An arginine on a loop of the target, a carboxypeptidase family protein from Pedobacter, lay where the two chains of an antibody Fv met. All structures and outcomes here were computed, so experiments might show different binding.

Target: MKKLSIQFLAAVGLMAGLFAFQSAKDGAIQGTVVPAEGASVVMAISGRDTVRAEINTGAFMLSKVKPGTYTVWFKGIAPYKDTSVEAVAVVEGSTTDVGAVKLLQ

Starting antibody: VH: EVQLVESGGGLVQPGRSLRLSCAASGFDIDLYEVHWVRQAPGKGLEWVSGIFAMTGKTGYADSVKGRFTISRDNAKNSLYLQMNSLRAEDTALYYCAKVLVSGGRDTGAMDVWGQGTMVTVSS VL: DIQMTQSPSSVSASVGDRVTITCRATQGVGDYLAWYQQKPGKAPKLLIYAIDNLQSGVPSRFSGSGSGTDFTLTISSLQPEDFATYYCQQSYTNTFTFGGGTKVEIK

Here is the predicted structure of the unmutated complex.
């Protein structure tokens, strides 16, 4: 929504700014995997657009994701198989949370 | 130290088959795009085939479609190109190449190349 | 398939000259456009990815520009080691294509 300027850092002043809703062109995807050590990499895929991250302690964040509809793939660590979440919508300036993804064996 | 090493090239008669191998080290082959690119002697670069990371989706140049098959073996961390019904115009140095990931994004640009394996198709 | 038309096919230039190589696609390729340098007997070397991003270790005299269907590689001050053939490449679809190449010769 609203944001403030740098000159406010040393003082308690009024804050008004247009950066909370001056949305970035990109969005983000976050979530967790269950069990936490069951997958090593997450990838969001829409056509040729692919964004990936390593999964650390079961949590992940995919940043700077172009708006669109994605399949989110998880690279399983044995005995867990690769898993996917379909139809994940990404909107400008928002983080889509896919929740806790239960990995398949 | 990311490396790719091609093998399996040689001299072969038209109509015969050959299988090329590309051994990857320093990265997991199923997590990156890896492609075959060829170069006929004295000619430019020609993309041949590619396999995409997680989906395993494949692409082929029109000139090889129906004759060549790309595959990978994740346990051996290797990429293969099965080349059937070879023709004289398939004579080339065959490279495998890994796509650069920058900022978590597949760029489609190939940053690591092998030294290539030569295929000569001659009657 | 997206065809990539590269021009000129060759250029002779002196050390210190500015060299411009163009690449035209038959349809828009977004930012899936790369440039390569190849010297005789060597594998191609990535110079530029995503239109204008300089690959690590590539001298700053190389730059890329363009959008849509029209792209340019510029060498701001040609050096003797820049004698090579240059290729553009699109990766917008599942069928990649290269330009025909531009051979740069040093006078």
């Amino acid at each position: 929504m609203k944001k403030l300027s740098i000159q406010f850092l040393a003082a308690v002043g009024l804050m008004a700014g247009l950066f909370a809703f001056q949305s970035a062109k990109d969005g983000a995807i976050q979530g967790t995997v269950v069990p936490a050590e069951g997958a090593s990499v997450v990838m969001a895929i829409s056509g040729r657009d692919t964004v990936r991250a390593e999964i650390n302690t079961g949590a992940f964040m995919l940043s700077k994701v172009k708006p669109g509809t994605y399949t989110v793939w998880f690279k399983g660590i044995a005995p867990y198989k690769d898993t996917s979440v379909e139809a994940v919508a990404v909107v400008e300036g928002s983080t889509t949370d896919v929740g806790a993804v239960k990995l398949l064996q | 130290e990311v490396q790719l090493v091609e093998s399996g090239g040689g001299l072969v008669q038209p109509g015969r088959s050959l299988r090329l191998s590309c051994a990857a080290s320093g990265f997991d082959i199923d997590l990156y795009e890896v492609h075959w690119v060829r170069q006929a002697p004295g000619k430019g670069l020609e993309w041949v085939s590619g396999i995409f990371a997680m989906t395993g989706k494949t692409g082929y140049a029109d000139s090889v479609k129906g004759r060549f098959t790309i595959s990978r073996d994740n346990a051996k961390n290797s990429l293969y190109l099965q080349m059937n019904s070879l023709r004289a115009e398939d004579t080339a140095l065959y490279y495998c190449a890994k796509v650069l990931v920058s900022g978590g994004r597949d760029t489609g640009a190939m940053d690591v190349w092998g030294q290539g394996t030569m295929v000569t198709v001659s009657s | 398939d997206i065809q990539m038309t590269q021009s000129p096919s060759s250029v002779s230039a002196s050390v210190g000259d500015r060299v411009t190589i163009t690449c035209r696609a038959t349809q828009g390729v977004g930012d899936y456009l790369a440039w390569y340098q190849q010297k005789p007997g060597k594998a191609p070397k990535l110079l530029i990815y995503a239109i204008d991003n300089l690959q690590s270790g590539v001298p700053s005299r190389f730059s890329g520009s363009g959008s849509g269907t029209d792209f340019t590689l510029t060498i701001s001050s040609l050096q003797p080691e820049d004698f090579a053939t240059y290729y553009c490449q699109q990766s917008y679809t599942n069928t990649f294509t290269f330009g025909g190449g531009t051979k740069v010769e040093i006078k």

Numbering runs sequentially along each chain. Antibody residues are marked heavy or light, and unmarked residues are the target's.

That arginine, R48, formed a salt bridge with heavy E33 and lay against heavy F52, light Y32 and light F96. CDR-H3 paired with the strand backbone at T50 and R52, while CDR-H1 and CDR-H2 covered a patch made of V41, M43, W73 and K75.

## Step 1: Heavy 104, light 96

It seemed from the prediction that heavy G104T + light F96M left affinity about where it was. The CDR-H3 threonine kept glycine's backbone hydrogen bond to R52, which needed no particular side chain. Methionine only grazed R48, where the ring had packed. The starting antibody remained the current lead.

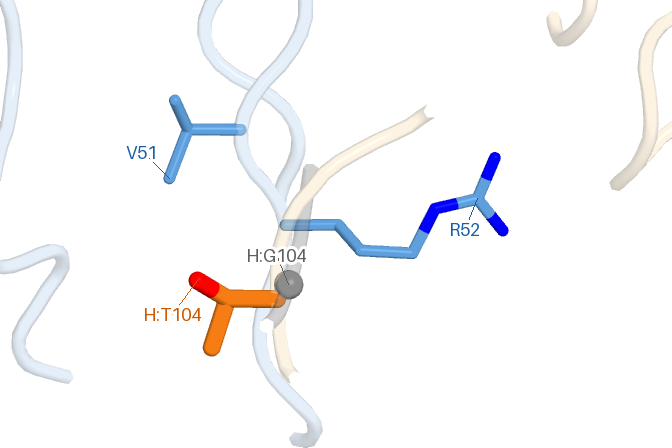
Heavy G104T, with the old residue gray, the new one orange and target V51 and R52 blue. Here and below, any dashes link polar atoms that lie close in one sampled model; only those that persist from model to model count as bonds in the text.

## Step 2: Heavy 53, 54 and 104

The predicted effect of heavy A53V + M54F + G104I was weaker binding. Valine still met M43, phenylalanine added I45 and F74, and isoleucine leaned on V51 and R52, but heavy T55 lost W73. The extra bulk may have disturbed the fit.

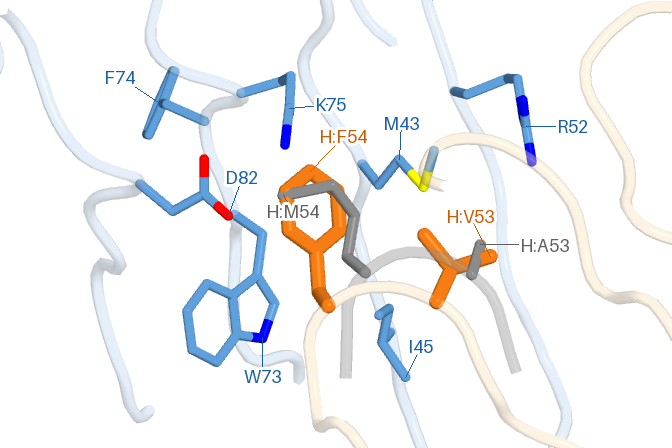
Heavy M54F + A53V near target M43, I45, W73 and F74.

## Step 3: Heavy 30 and 105

Heavy D30W + R105Y pushed modelled binding downward. Tryptophan replaced a salt bridge to K75 with simple packing. Tyrosine removed a positive charge near K66, touched V51 and hydrogen-bonded to the K64 and K66 backbone. The lost charge pair was a plausible cost.

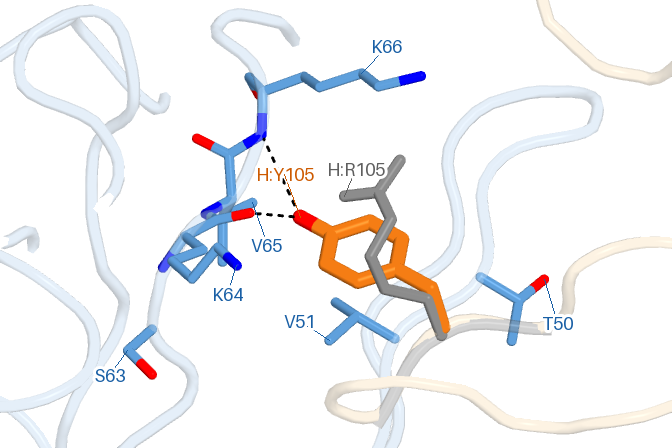
Heavy R105Y near target V51, K64 and K66.

## Step 4: Heavy 31 and 106, light 93

In silico, heavy L31Q + heavy D106G + light T93M lowered affinity sharply, and the antibody could not be placed reliably. Leucine had covered V41, M43 and K75, and aspartate had held T50 and R52, whereas threonine had merely brushed R48. Either heavy-chain change could have removed an anchor.

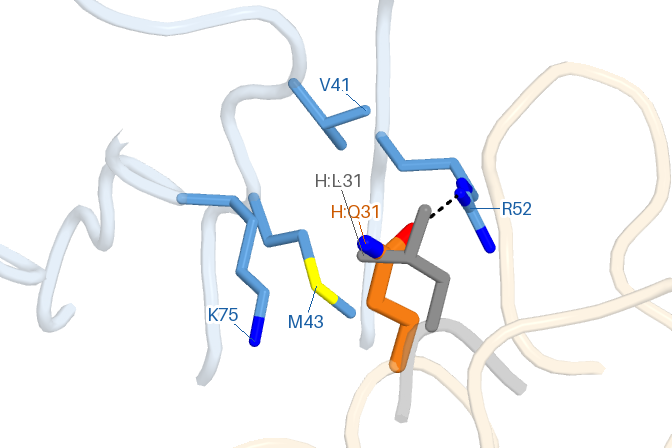
Heavy L31Q with target V41, M43, R52 and K75.

## Step 5: Heavy 31, light 92 and 96

Heavy L31F + light Y92L + light F96P appeared to leave computed affinity lower. Phenylalanine kept V41 and K75 but missed M43. In CDR-L3, leucine stayed marginal and proline gave up R48, as did heavy F52. Thinner cover over both M43 and R48 may have mattered.

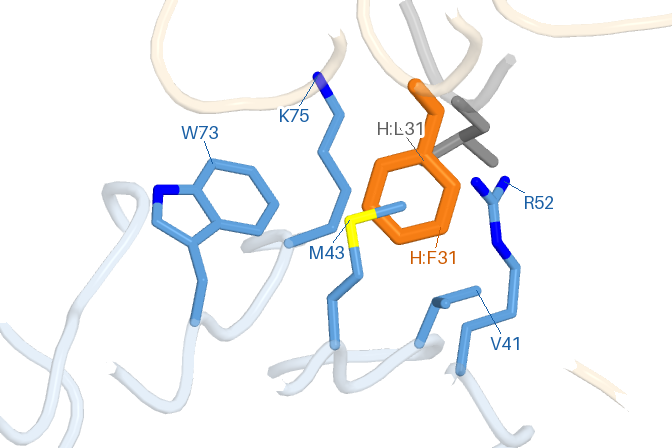
Heavy L31F near target V41, M43 and K75.

## Step 6: Heavy 55 and 105

With heavy T55K + R105Y, binding was expected to be neither stronger nor weaker. Lysine rested on W73 as threonine had. Tyrosine met V51 and bonded to the backbone of S63 as well as K64. Its tolerance here cast suspicion on heavy D30W in step 3.

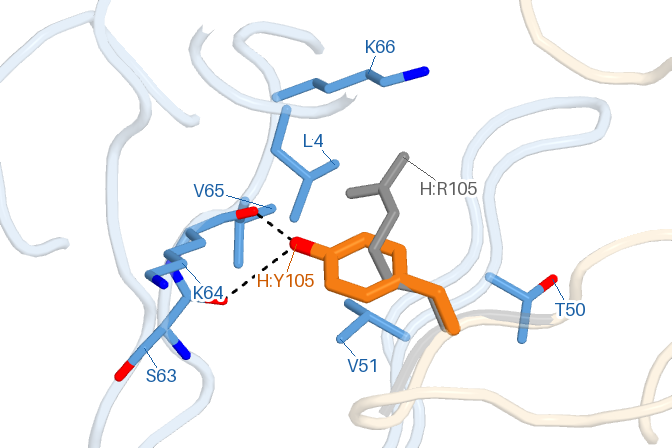
Heavy R105Y near target V51, S63 and K64.

## Step 7: Heavy 31 and 106, light 93

Heavy L31V + heavy D106Y + light T93D drove predicted binding steeply downward, leaving no trustworthy arrangement to inspect. As in step 4, the leucine on the nonpolar patch and the aspartate paired with R52 went together, so their contributions could not be separated.

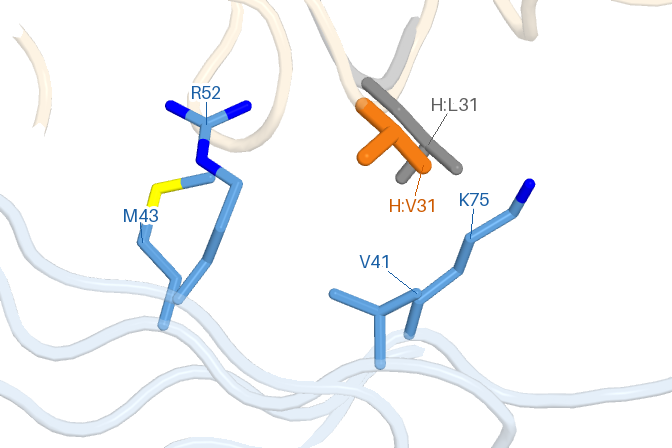
Heavy L31V with target V41, M43, R52 and K75.

## Step 8: Heavy 54 and 108

By computation, heavy M54S + G108W greatly reduced affinity. Methionine had spanned M43, W73, K75 and D82, but serine reached only I45. Tryptophan pressed against R48, which lost its salt bridge to heavy E33. An underfilled patch and a crowded arginine were both possible causes.

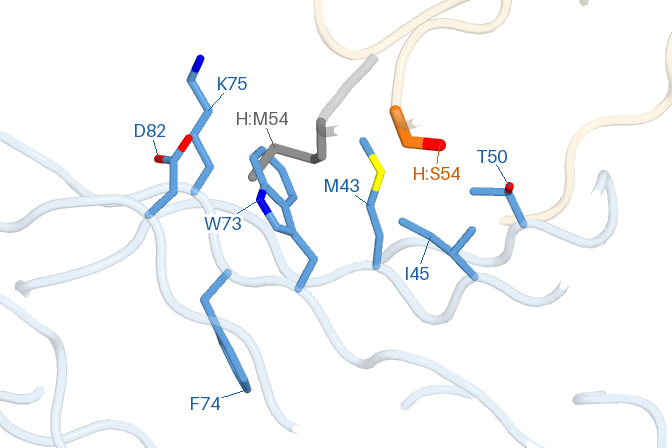
Heavy M54S near target M43, I45, W73 and K75.

## Step 9: Heavy 31 and 104

Heavy L31I + G104E seemed to leave modelled affinity lower. Glutamate gained packing against R52 and a hydrogen bond to S63, but isoleucine lost V41, and heavy A53 left M43. Leucine's shape, beyond its hydrophobicity, may have suited this patch.

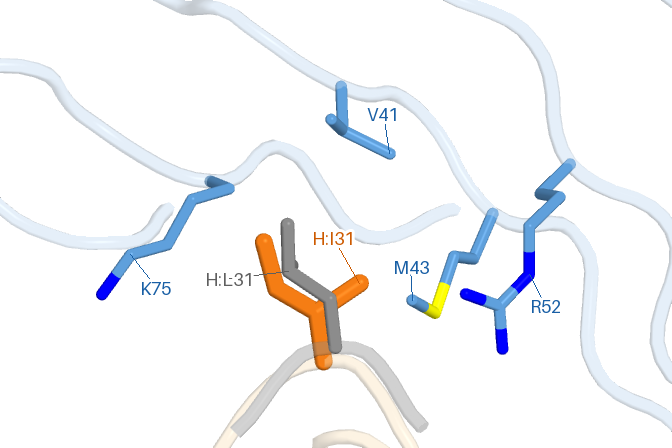
Heavy L31I near target V41, M43 and K75.

## Step 10: Heavy 52 and 101, light 32

The expected effect of heavy F52Y + heavy V101E + light Y32D was that binding weakened. The new tyrosine added G47, but glutamate hardly reached R52, and aspartate let go of R48 and D49. Acids placed near the arginines formed no salt bridges to repay the lost packing.

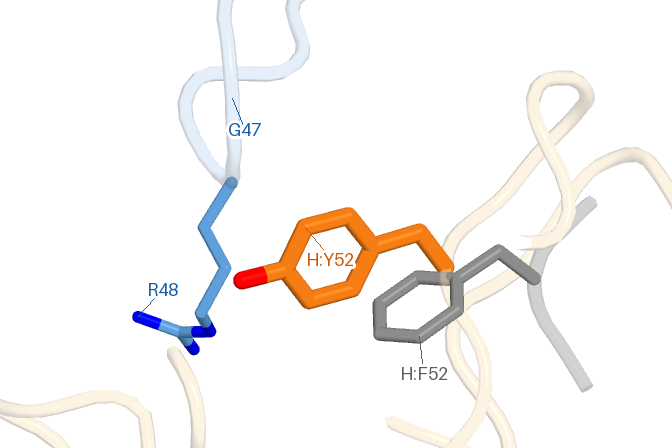
Heavy F52Y near target G47 and R48.

## Step 11: Heavy 57, light 92

Heavy K57R + light Y92G pushed predicted binding upward, and this design became the current lead. Arginine brushed G47, where lysine had made no lasting contact, and glycine skirted R48 as tyrosine had. R48 lost heavy F52 and its hydrogen bond with light Y32. The contacts did not explain the gain.

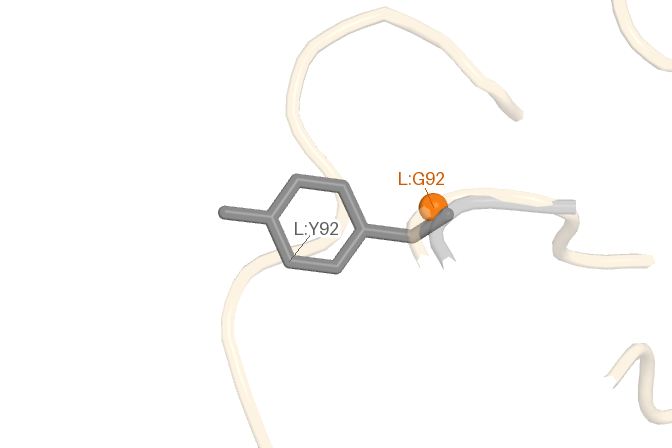
Light Y92G, with no target residue near enough to draw.

## Step 12: Heavy 57, light 92 and 94

In silico, heavy R57K + light G92Y + light N94D lowered affinity. The first two changes undid step 11, and the aspartate scarcely touched R48. Light Y32 regained its bond to the R48 backbone, which evidently did not compensate.

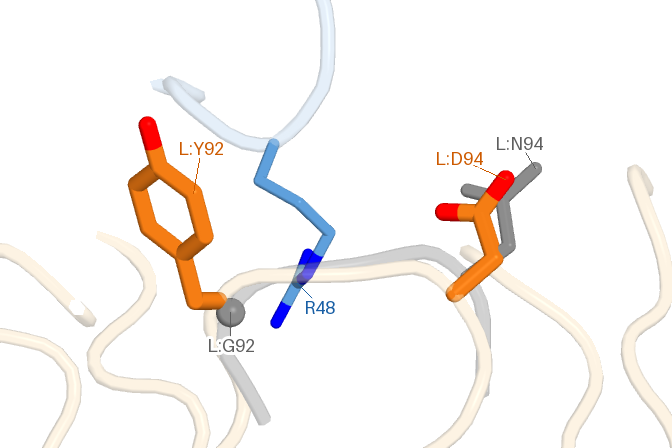
Light G92Y + N94D near target R48.

## Step 13: Light 30 and 32

Light G30S + Y32F appeared to leave computed affinity much as it was, and the pair was set aside. In CDR-L1, serine stayed clear of the target. Phenylalanine kept the ring against R48 while dropping the hydrogen bond to D49, suggesting that the hydroxyl was dispensable.

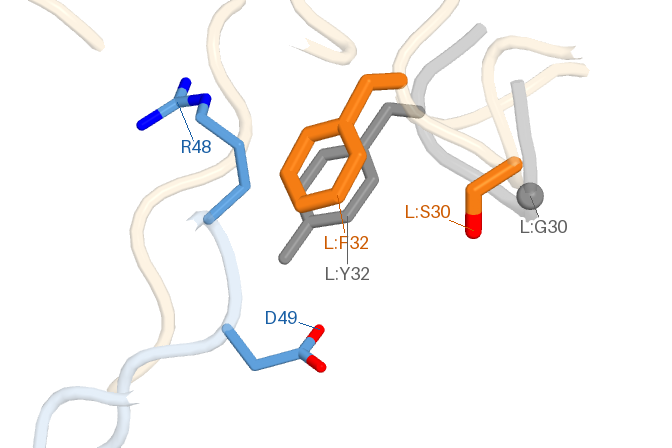
Light Y32F + G30S with target R48 and D49.

## Step 14: Heavy 33, light 30 and 32

The predicted effect of heavy E33D + light G30S + light Y32F was stronger binding, and all three entered the current lead. The light-chain pair behaved as in step 13, pointing to heavy E33D as the difference in this setting. The shorter acid drew back from R48, and heavy D106 switched its salt bridge from R52 to R48, perhaps a more favorable pairing.

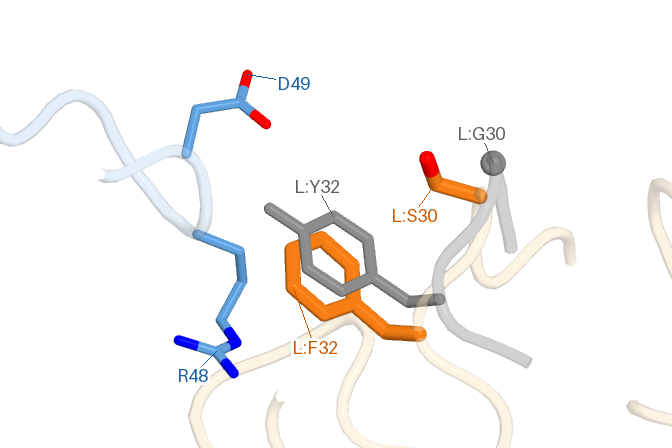
Light Y32F + G30S with target R48 and D49.

## Step 15: Heavy 54 and 55

Heavy M54L + T55G moved modelled binding downward. Leucine kept M43 and W73 and added I45, but lost K75 and D82, while glycine nearly lost W73. Methionine's flexible, unbranched chain probably followed this surface better.

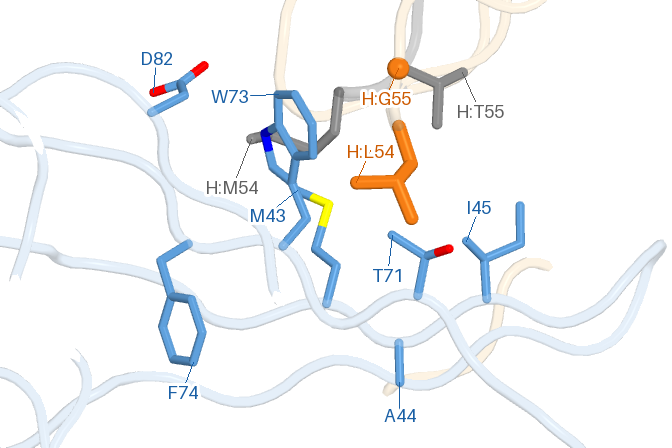
Heavy M54L + T55G near target M43, I45, W73 and D82.

## Step 16: Heavy 55 and 99

By computation, heavy T55S + V99T raised affinity, and both joined the current lead. Serine preserved the W73 contact, and heavy position 99 remained out of touch with the target. Light F96 settled against R48, hinting at an indirect effect that could not be assigned to either change.

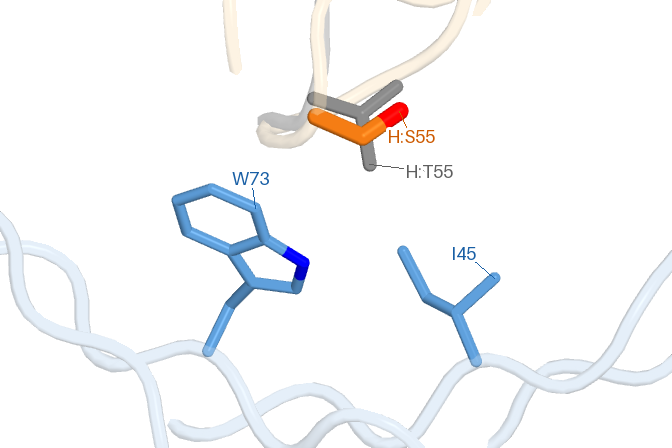
Heavy T55S near target I45 and W73.

## Step 17: Heavy 53 and 57

It seemed that heavy A53W + R57L left predicted affinity lower. Tryptophan spread beyond M43 to I45, R48 and T50, while heavy R105 lost its packing against K64. Neither residue at heavy 57 held the target. As in step 2, bulk at heavy 53 may have displaced neighboring loops.

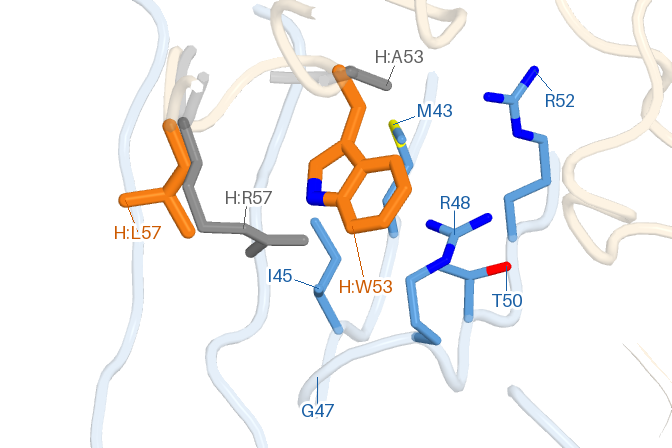
Heavy A53W + R57L with target M43, I45, R48 and T50.

## The resulting antibody

The best design came from step 16 and was predicted to bind far better than the start. It carried heavy E33D + T55S + K57R + V99T and light G30S + Y32F + Y92G.

Final antibody: VH: EVQLVESGGGLVQPGRSLRLSCAASGFDIDLYDVHWVRQAPGKGLEWVSGIFAMSGRTGYADSVKGRFTISRDNAKNSLYLQMNSLRAEDTALYYCAKTLVSGGRDTGAMDVWGQGTMVTVSS VL: DIQMTQSPSSVSASVGDRVTITCRATQGVSDFLAWYQQKPGKAPKLLIYAIDNLQSGVPSRFSGSGSGTDFTLTISSLQPEDFATYYCQQSGTNTFTFGGGTKVEIK

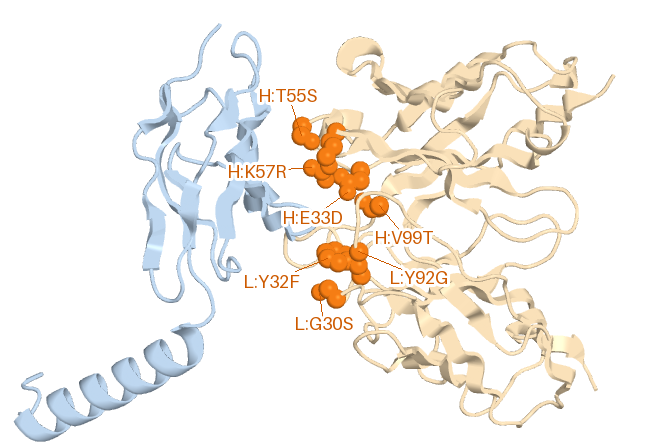
The final complex, with the target pale blue, the antibody pale orange and the changed side chains as orange spheres.

The predictions favored surrounding R48 with aspartates at heavy 33 and 106, both salt-bridged to it in the final model, aromatic rings at light 32 and 96, and a backbone hydrogen bond from light S91. On the strand patch they favored leucine at heavy 31, alanine at heavy 53, methionine at heavy 54 and a side chain such as serine at heavy 55 to touch W73, with an acid at heavy 30 facing K75. CDR-H3 supplied nonpolar packing against R52 through heavy V101, and hydrogen bonds to the target backbone through heavy 104 and 105.

The predictions disfavored enlarging heavy 53, replacing heavy M54, exchanging packing residues for acids beside the arginines and, especially, losing heavy L31 and D106 together. Because the changes came in groups, these preferences remained inferences, but added contact alone was a poor guide to predicted affinity.